# Reading mutations in a minibinder against a DUF695 protein

The starting design is a 64-residue minibinder whose modelled position on its target, a bacterial DUF695 domain-containing protein, is uncertain. The target sequence may represent a single domain. All structures here are computed rather than measured, as is every judgment of whether a mutation raises, lowers or preserves binding.

Target: MLGKLFGKKKGEGLKENEVRVVLPEESYTLIEYKQDDLPCIAAVNSGLLGFEHKDVFRWHLSVIIDFEELIDNGMPSEEERAIVDPFCDQLDQEIKAGGNALFLVRETWNKTRRLVWMVYDPEIAHQHLQYIIEHHRHPRPFDYRMEEDTDWEQPEWYLSAIKT

Starting design: MRYLIFYKLNGRPAIFMTLADDIDEAVEKFRKLREEIKEEDPDNEVEFLYILDEDGNELEYEDV

Folding the sequences together gives this model.
Amino acid sequence: MLGKLFGKKKGEGLKENEVRVVLPEESYTLIEYKQDDLPCIAAVNSGLLGFEHKDVFRWHLSVIIDFEELIDNGMPSEEERAIVDPFCDQLDQEIKAGGNALFLVRETWNKTRRLVWMVYDPEIAHQHLQYIIEHHRHPRPFDYRMEEDTDWEQPEWYLSAIKT
Amino acid sequence: MRYLIFYKLNGRPAIFMTLADDIDEAVEKFRKLREEIKEEDPDNEVEFLYILDEDGNELEYEDV
């Protein structure tokens, strides 16, 4: 099944993969802006600004989680954050496990939380997310989207916004 | 129910996973995603490929 998505067939593995990349320390810069006339608050990993091996992490993964309990302007209540934030923290650790991903941004906008990573092996991330869904290990509904982005075109918007 | 929608964005492979009540809802969510992608850049090309249900069965759907 998953080999169809990524052009690999079952039984094909990563060939002679001895790639060893020192991952940057995470640091966070907060940006606030408006999107469709609603506030957007994003925490961007500024540790990626100097990262030299972006071509290793070629897959853009975004997870969009639906909030249930809201206050004004599509923002979550404190009680809703108390439910969703721990799930986001755990998911982040799990997606990054084994050095498979670099955290890019956590974004809150219009009734949703969006988490974005740049991923090395999309099959590993995909299988983990499917496990979460199959075992109902999520407090809220979510969608995800994974796209090949070798040139880091999608992260560039965030990284440019925090530069300098 | 979980749906996987496989597509290409500017010739590059991509996947959209959504939780929906039925295939009609899943496809409508994908159409909204495609609209958002085109709004970001009208030159973006999105090509639908196929849909899998949660059991891995490929579903037929006209005019995605």
């Amino acid at each position: 099944m998953l080999g169809k998505l990524f052009g690999k067939k079952k039984g094909e593995g990563l060939k002679e993969n001895e790639v060893r990349v020192v991952l940057p320390e995470e640091s966070y810069t907060l940006i606030e802006y408006k999107q469709d006339d609603l506030p957007c608050i994003a925490a961007v990993n500024s540790g990626l600004l100097g990262f030299e091996h972006k071509d290793v992490f070629r897959w853009h993964l975004s997870v969009i989680i639906d909030f249930e309990e809201l206050i004004d302007n599509g923002m979550p209540s404190e009680e809703e954050r108390a439910i969703v934030d721990p799930f986001c923290d755990q998911l982040d650790q799990e997606i990054k496990a084994g050095g498979n991903a670099l955290f890019l941004v956590r974004e809150t906008w219009n009734k949703t939380r969006r988490l974005v990573w740049m991923v090395y092996d999309p099959e590993i991330a995909h299988q983990h997310l499917q496990y979460i869904i199959e075992h109902h290990r999520h407090p809220r509904p979510f969608d995800y989207r994974m796209e090949e982005d070798t040139d880091w075109e999608q992260p560039e918007w965030y990284l440019s916004a925090i530069k300098t | 129910m979980r749906y996987l929608i496989f597509y290409k964005l500017n010739g590059r492979p991509a996947i959209f996973m959504t939780l929906a009540d039925d295939i009609d809802e899943a496809v409508e969510k994908f159409r909204k995603l495609r609209e958002e992608i085109k709004e970001e850049d009208p030159d973006n090309e999105v090509e639908f490929l196929y849909i899998l249900d949660e059991d891995g069965n490929e579903l037929e759907y006209e005019d995605v």

Each variant is made from, and compared with, the running best, which at first is the starting design. Mutations are always in the binder, and target residues are marked as such.

## 1. M17S

Problem: Is the M17S variant predicted to be worse at binding than the running best?

Solution: Yes, worse, so it is dropped. A long, nonpolar side chain on the binder's second strand becomes small and polar. Neither design can be placed reliably on the target, so no contact explains the difference.

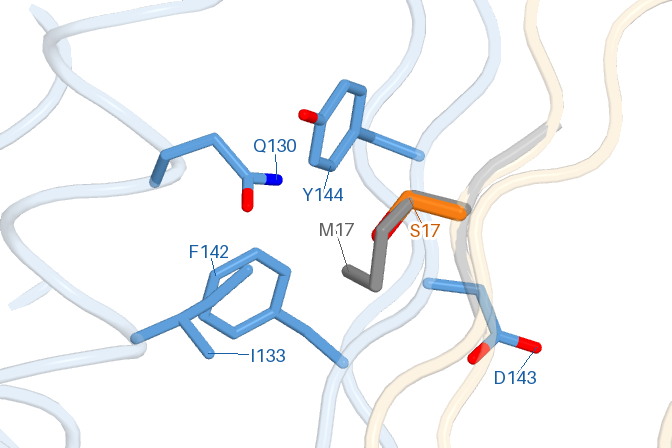
M17S near target I133, F142, D143 and Y144, with the old side chain gray, the new one orange and target residues blue. Dashes in these pictures mark polar contacts in a single prediction; only those that persist from model to model count as bonds in the text.

## 2. R12K

Problem: Should the R12K variant be expected to bind the target worse than the running best?

Solution: No, it should bind better, and it becomes the running best. The binder now has a defined position, with K12, on the second strand, resting against target E148. Both side chains are positive, so lysine's slimmer tip may simply fit better.

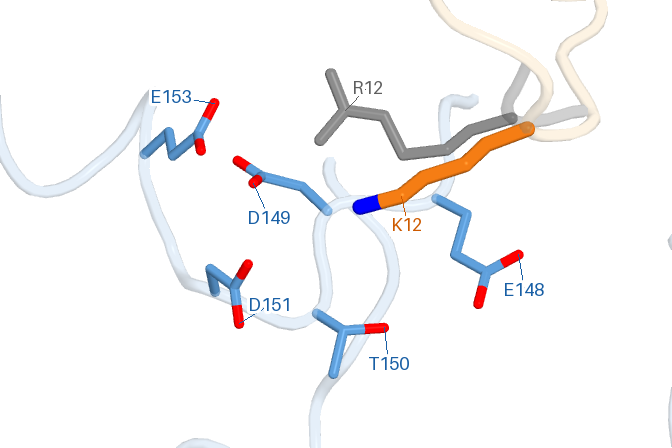
R12K near target E148, T150 and D151.

## 3. Y7V

Problem: Does Y7V weaken the predicted interaction between binder and target?

Solution: Yes, greatly, and tyrosine stays. On the first strand, Y7 both lies against target E147 and hydrogen-bonds to it. Valine has neither the reach nor the hydroxyl, which probably explains why the model no longer settles on a placement.

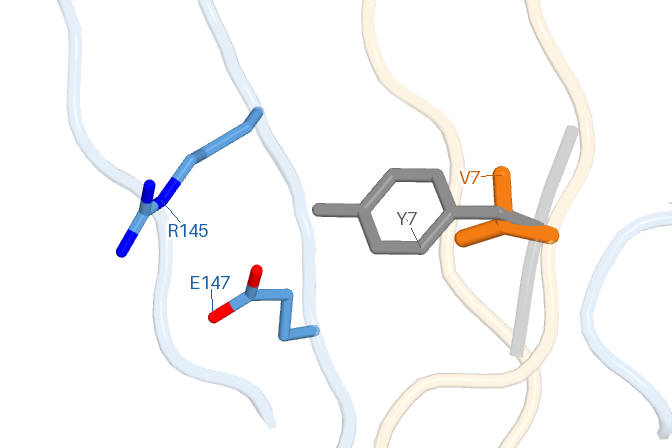
Y7V overlaid on the earlier pose, near target R145 and E147.

## 4. I15G

Problem: Is the I15G variant modelled as a worse binder than the running best?

Solution: Yes, far worse, and it is discarded. I15, on the second strand, nestles against target F6 and M146 and shares a backbone hydrogen bond with the latter. With glycine the placement becomes uncertain, plausibly because it removes nonpolar surface and loosens the strand.

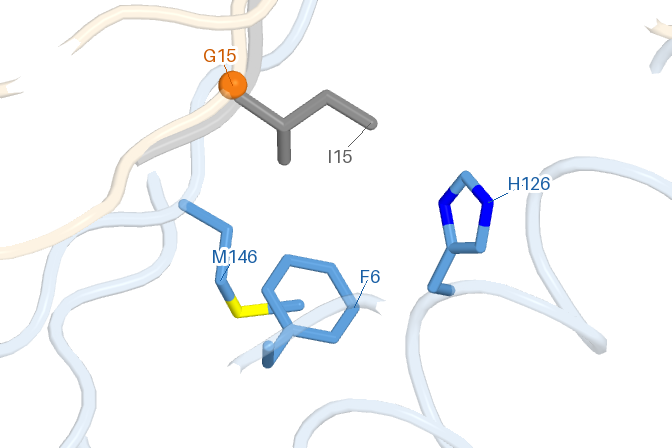
I15G overlaid on the earlier pose, near target F6, H126 and M146.

## 5. I15L

Problem: Would we expect the I15L variant to bind worse than the running best?

Solution: No, it should bind better, and it is carried forward. Leucine keeps the backbone bond to target M146 but leans on target H126 instead of F6 and M146. It is just as large and hydrophobic as isoleucine, so its different branching may suit this spot.

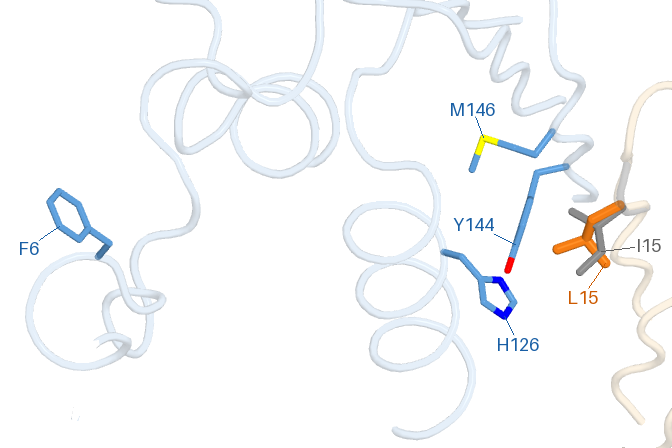
I15L near target F6, H126 and M146.

## 6. L15K

Problem: Does L15K weaken the modelled interaction?

Solution: Yes, it does, so leucine stays. Lysine retains both of leucine's contacts and adds a salt bridge to target E123, while binder R2 gains one to target E134. The contacts alone do not explain the decline, but placing a charge in partly nonpolar surroundings may cost more than the bridges repay.

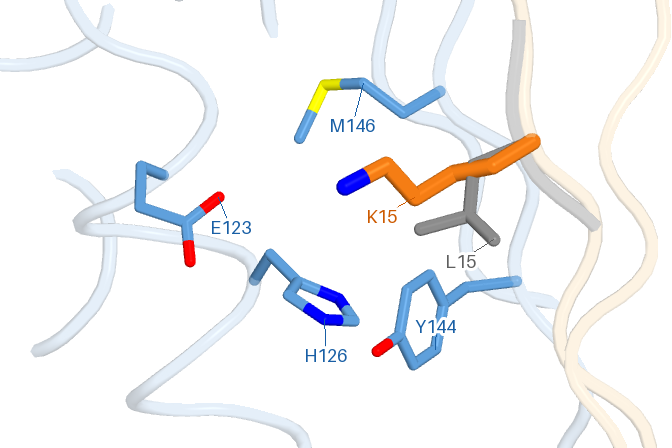
L15K near target E123, H126 and M146.

## 7. M17S

Problem: With K12 and L15 in place, is the M17S variant predicted to bind worse than the running best?

Solution: Yes, worse, and methionine stays. M17 spreads across target I133, F142, D143 and Y144, whereas serine keeps only the contact and backbone bond with Y144. Binder L19 also leaves target P141. Binder R2 gains a bond to the target's F142 backbone and a salt bridge to its D143, but in this design these apparently cannot offset the lost packing.

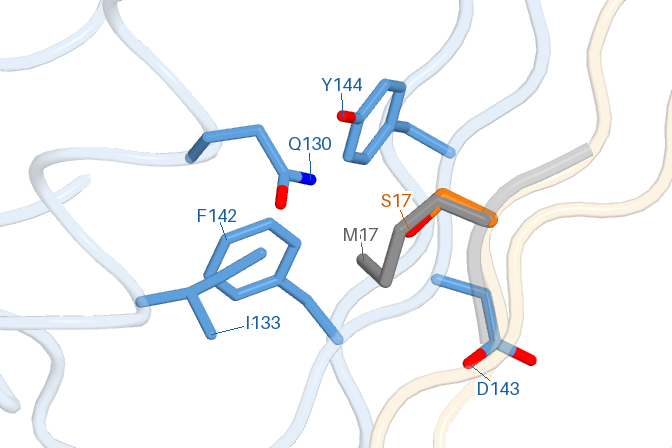
M17S near target I133, F142, D143 and Y144.

## 8. L4Y, A14N, K29H and L33Q

Problem: Should the variant combining L4Y, A14N, K29H and L33Q be expected to bind worse than the running best?

Solution: Yes, far worse, and none is kept. On the strands, L4 touches target H126 and A14 touches target E147. On the helix, K29 pairs with target D143 and L33 lies against target R145. The variant has no reliable placement. Added bulk, added polarity or lost charge could each contribute, and no single mutation can be blamed.

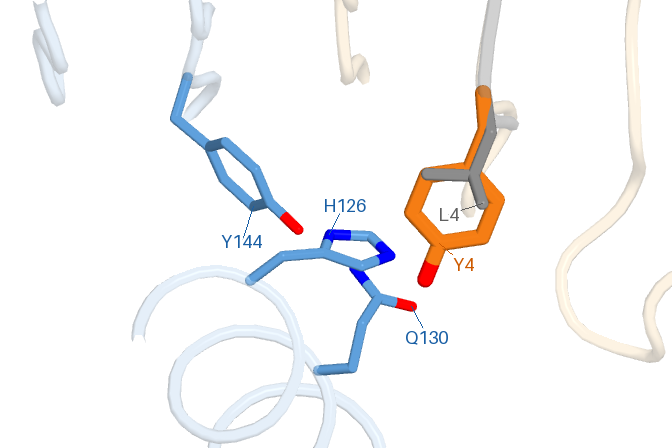
L4Y overlaid on the earlier pose, near target H126, Q130 and Y144.

## 9. K12H

Problem: Does K12H weaken the computed interaction?

Solution: Yes, it does, and lysine remains. Histidine hydrogen-bonds to target E148 in place of lysine's packing. Since arginine also fares worse, this acidic stretch seems to favor lysine's particular combination of positive charge and a slender, flexible chain.

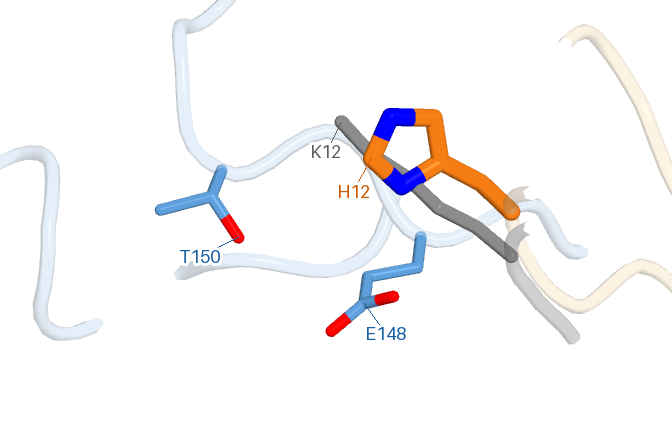
K12H near target E148 and T150.

## 10. I37E

Problem: Is the I37E variant predicted to be worse at binding than the running best?

Solution: Yes, far worse, and it is dropped. I37, on the helix, only grazes target R145 and E147, yet with glutamate the placement becomes uncertain. So light a contact hardly explains this. The new charge may repel target E147 or disturb the helix's seat on the binder's own strands.

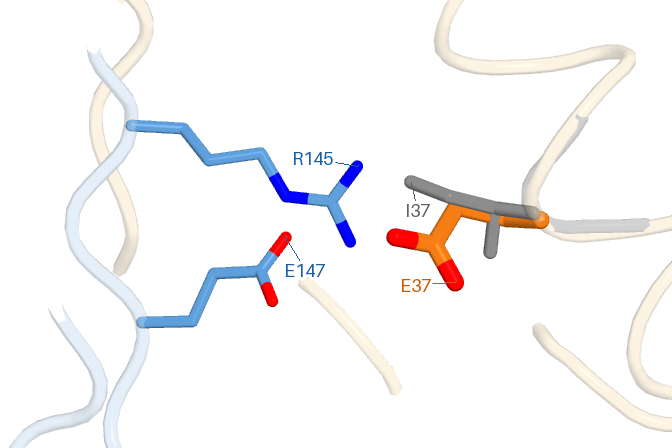
I37E overlaid on the earlier pose, near target R145 and E147.

## 11. E39K

Problem: Would we expect the E39K variant to bind worse than the running best?

Solution: No, it should bind better, and it becomes the running best. E39, on the helix, has no lasting partner on the target, whereas lysine forms a salt bridge with target D36. Reversing the charge probably turns repulsion into attraction. Binder F6 also comes to rest against the target's own F6.

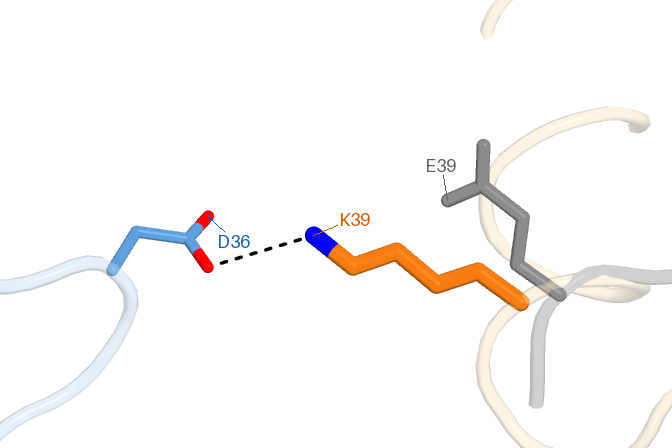
E39K near target D36.

## 12. E40K

Problem: Does E40K weaken the predicted interaction?

Solution: No, the predicted interaction tightens greatly, and the mutation is kept. Neither side chain at this helix position touches the target consistently, although binder R2 gains packing and a salt bridge with target E134. Local contacts do not account for so large a gain. Longer-range attraction to an acid-rich target is one possibility.

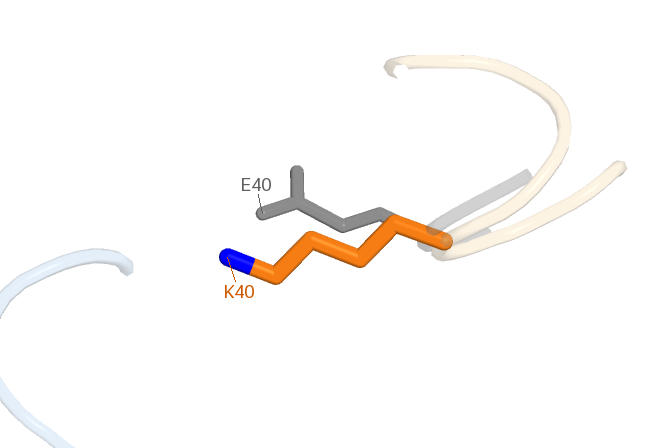
E40K, with no target residue close enough to be drawn.

## 13. L4I, F6L, F16Y and L33M

Problem: Is the variant with L4I, F6L, F16Y and L33M modelled as a worse binder than the running best?

Solution: No, they are comparable, and the running best is unchanged. On the strands, I4 only brushes target H126 and Q130, L6 keeps the contact with target L5, and Y16 adds a hydrogen bond to target D143 and packing on R145. On the helix, M33 still meets target R145. Binder L9, L15 and I37 gain packing, but K29 loses its salt bridge to target D143. These conservative changes may be individually mild or may cancel out.

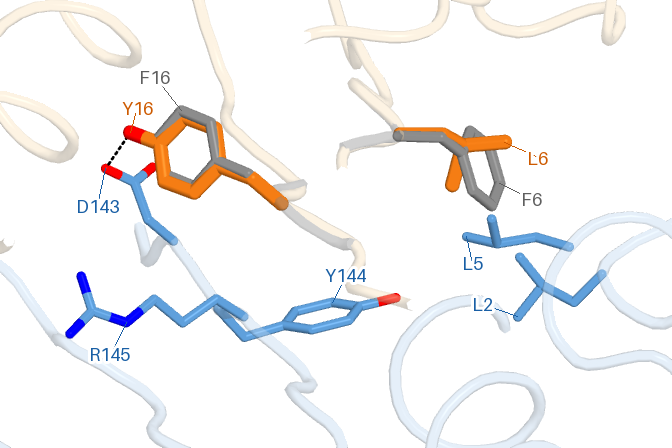
F16Y and F6L near target L5, D143 and R145.

## 14. A14G, M17S, D41Q and N44F

Problem: Should the variant with A14G, M17S, D41Q and N44F be expected to bind worse than the running best?

Solution: No, it should bind better, and all four are carried forward. Two loop positions that lacked stable contacts now engage: Q41 bonds to the backbone of target E153 and lies against W157, while F44 rests on target E153 and Q154. On the second strand, G14 loosens the contact with target E147 and S17 keeps only target Y144. Binder R2 trades target Q130 and E134 for I133 and the F142 backbone, and binder L9 reaches target E147.

M17S alone is unfavorable in both earlier tests, so the new loop contacts may outweigh its cost, but no mutation's share is isolated.

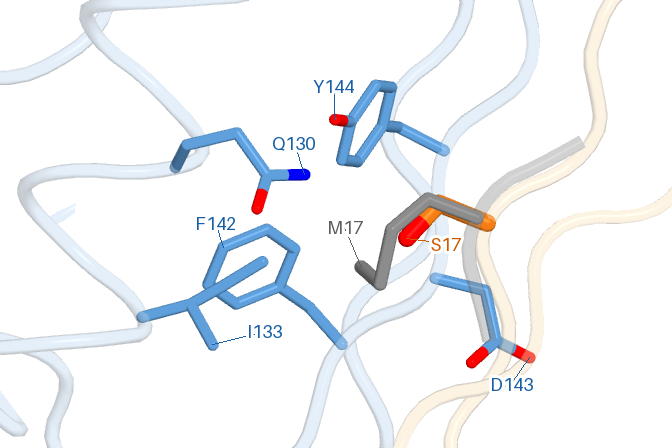
M17S near target I133, F142, D143 and Y144.

## 15. R2T

Problem: Does R2T weaken the modelled interaction?

Solution: No, it is essentially unaffected, and arginine stays. On the first strand, R2 touches target I133, bonds to the F142 backbone and pairs with D143, while the shorter threonine merely skims target Q130 and I133. Binder L9 and N10 lose contacts too. New packing, of binder L4 and L15 on target H126 and binder P13 on target W59, may compensate.

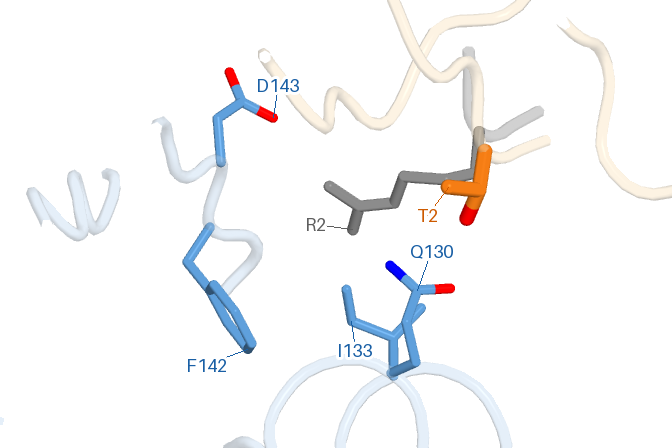
R2T near target Q130, I133, F142 and D143.

## 16. L9A, L15D, F44R and L52F

Problem: Is the variant with L9A, L15D, F44R and L52F predicted to bind worse than the running best?

Solution: Yes, far worse, and it is discarded. On the strands, A9 loses target Q154, D15 exchanges packing on target F6 for a hydrogen bond to H126, and F52 loses target M1. In the loop, R44 forms salt bridges with target E147 and E153. Binder Q41 gains target Q154, but it loses its packing on target W157, and binder K40 loses a backbone bond to that residue. Aspartate at 15 is a suspect, given how lysine and glycine fare there, but the four effects cannot be separated.

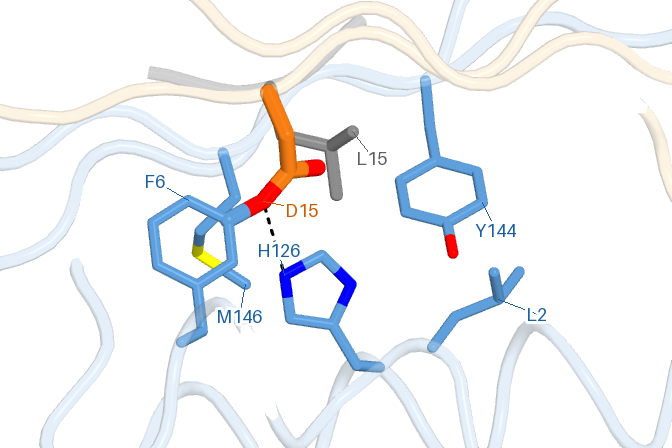
L15D near target F6, H126 and M146.

## The overall best design

Variant 14 is the overall best, with far better predicted binding than the start and a confidently modelled interface. It carries R12K, A14G, I15L, M17S, E39K, E40K, D41Q and N44F.

Final design: MRYLIFYKLNGKPGLFSTLADDIDEAVEKFRKLREEIKKKQPDFEVEFLYILDEDGNELEYEDV

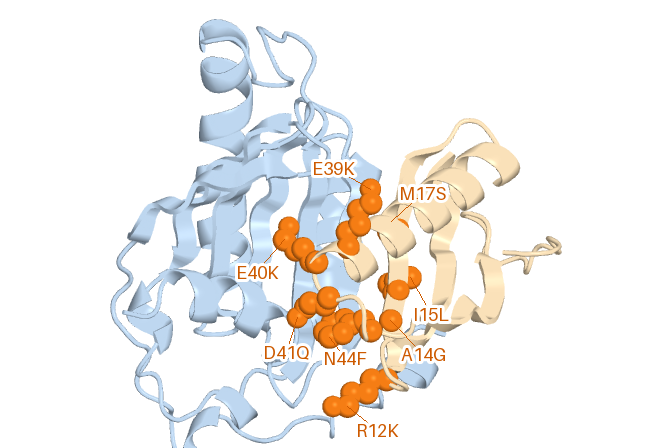
The final complex, with the target pale blue, the binder pale orange and side chains that differ from the start as orange spheres.

## What this target wants

The predictions favor a binder strand running alongside the target's, with backbone bonds from binder P13, L15 and S17 to target E148, M146 and Y144. Around that pairing, they favor leucine at 15, tyrosine at 7 to meet target E147, and a nonpolar side chain such as isoleucine at 37.

They also favor lysines facing the target's acidic residues. In the final model, binder K12 pairs with target D151 and K39 with target D36. Binder K40 now bridges to target E107 and lies among target Y33, W157 and Y158, despite the like charge of target R114 nearby. Binder Q41 and F44 extend the interface over target E153, Q154 and W157, though they are supported only as part of a group. Position 2 tolerates arginine or threonine.

The predictions argue against glycine or a charge at 15, valine at 7, arginine or histidine at 12, glutamate at 37, 39 or 40, and serine at 17 as a lone change. An extra salt bridge or hydrogen bond does not by itself guarantee better predicted binding.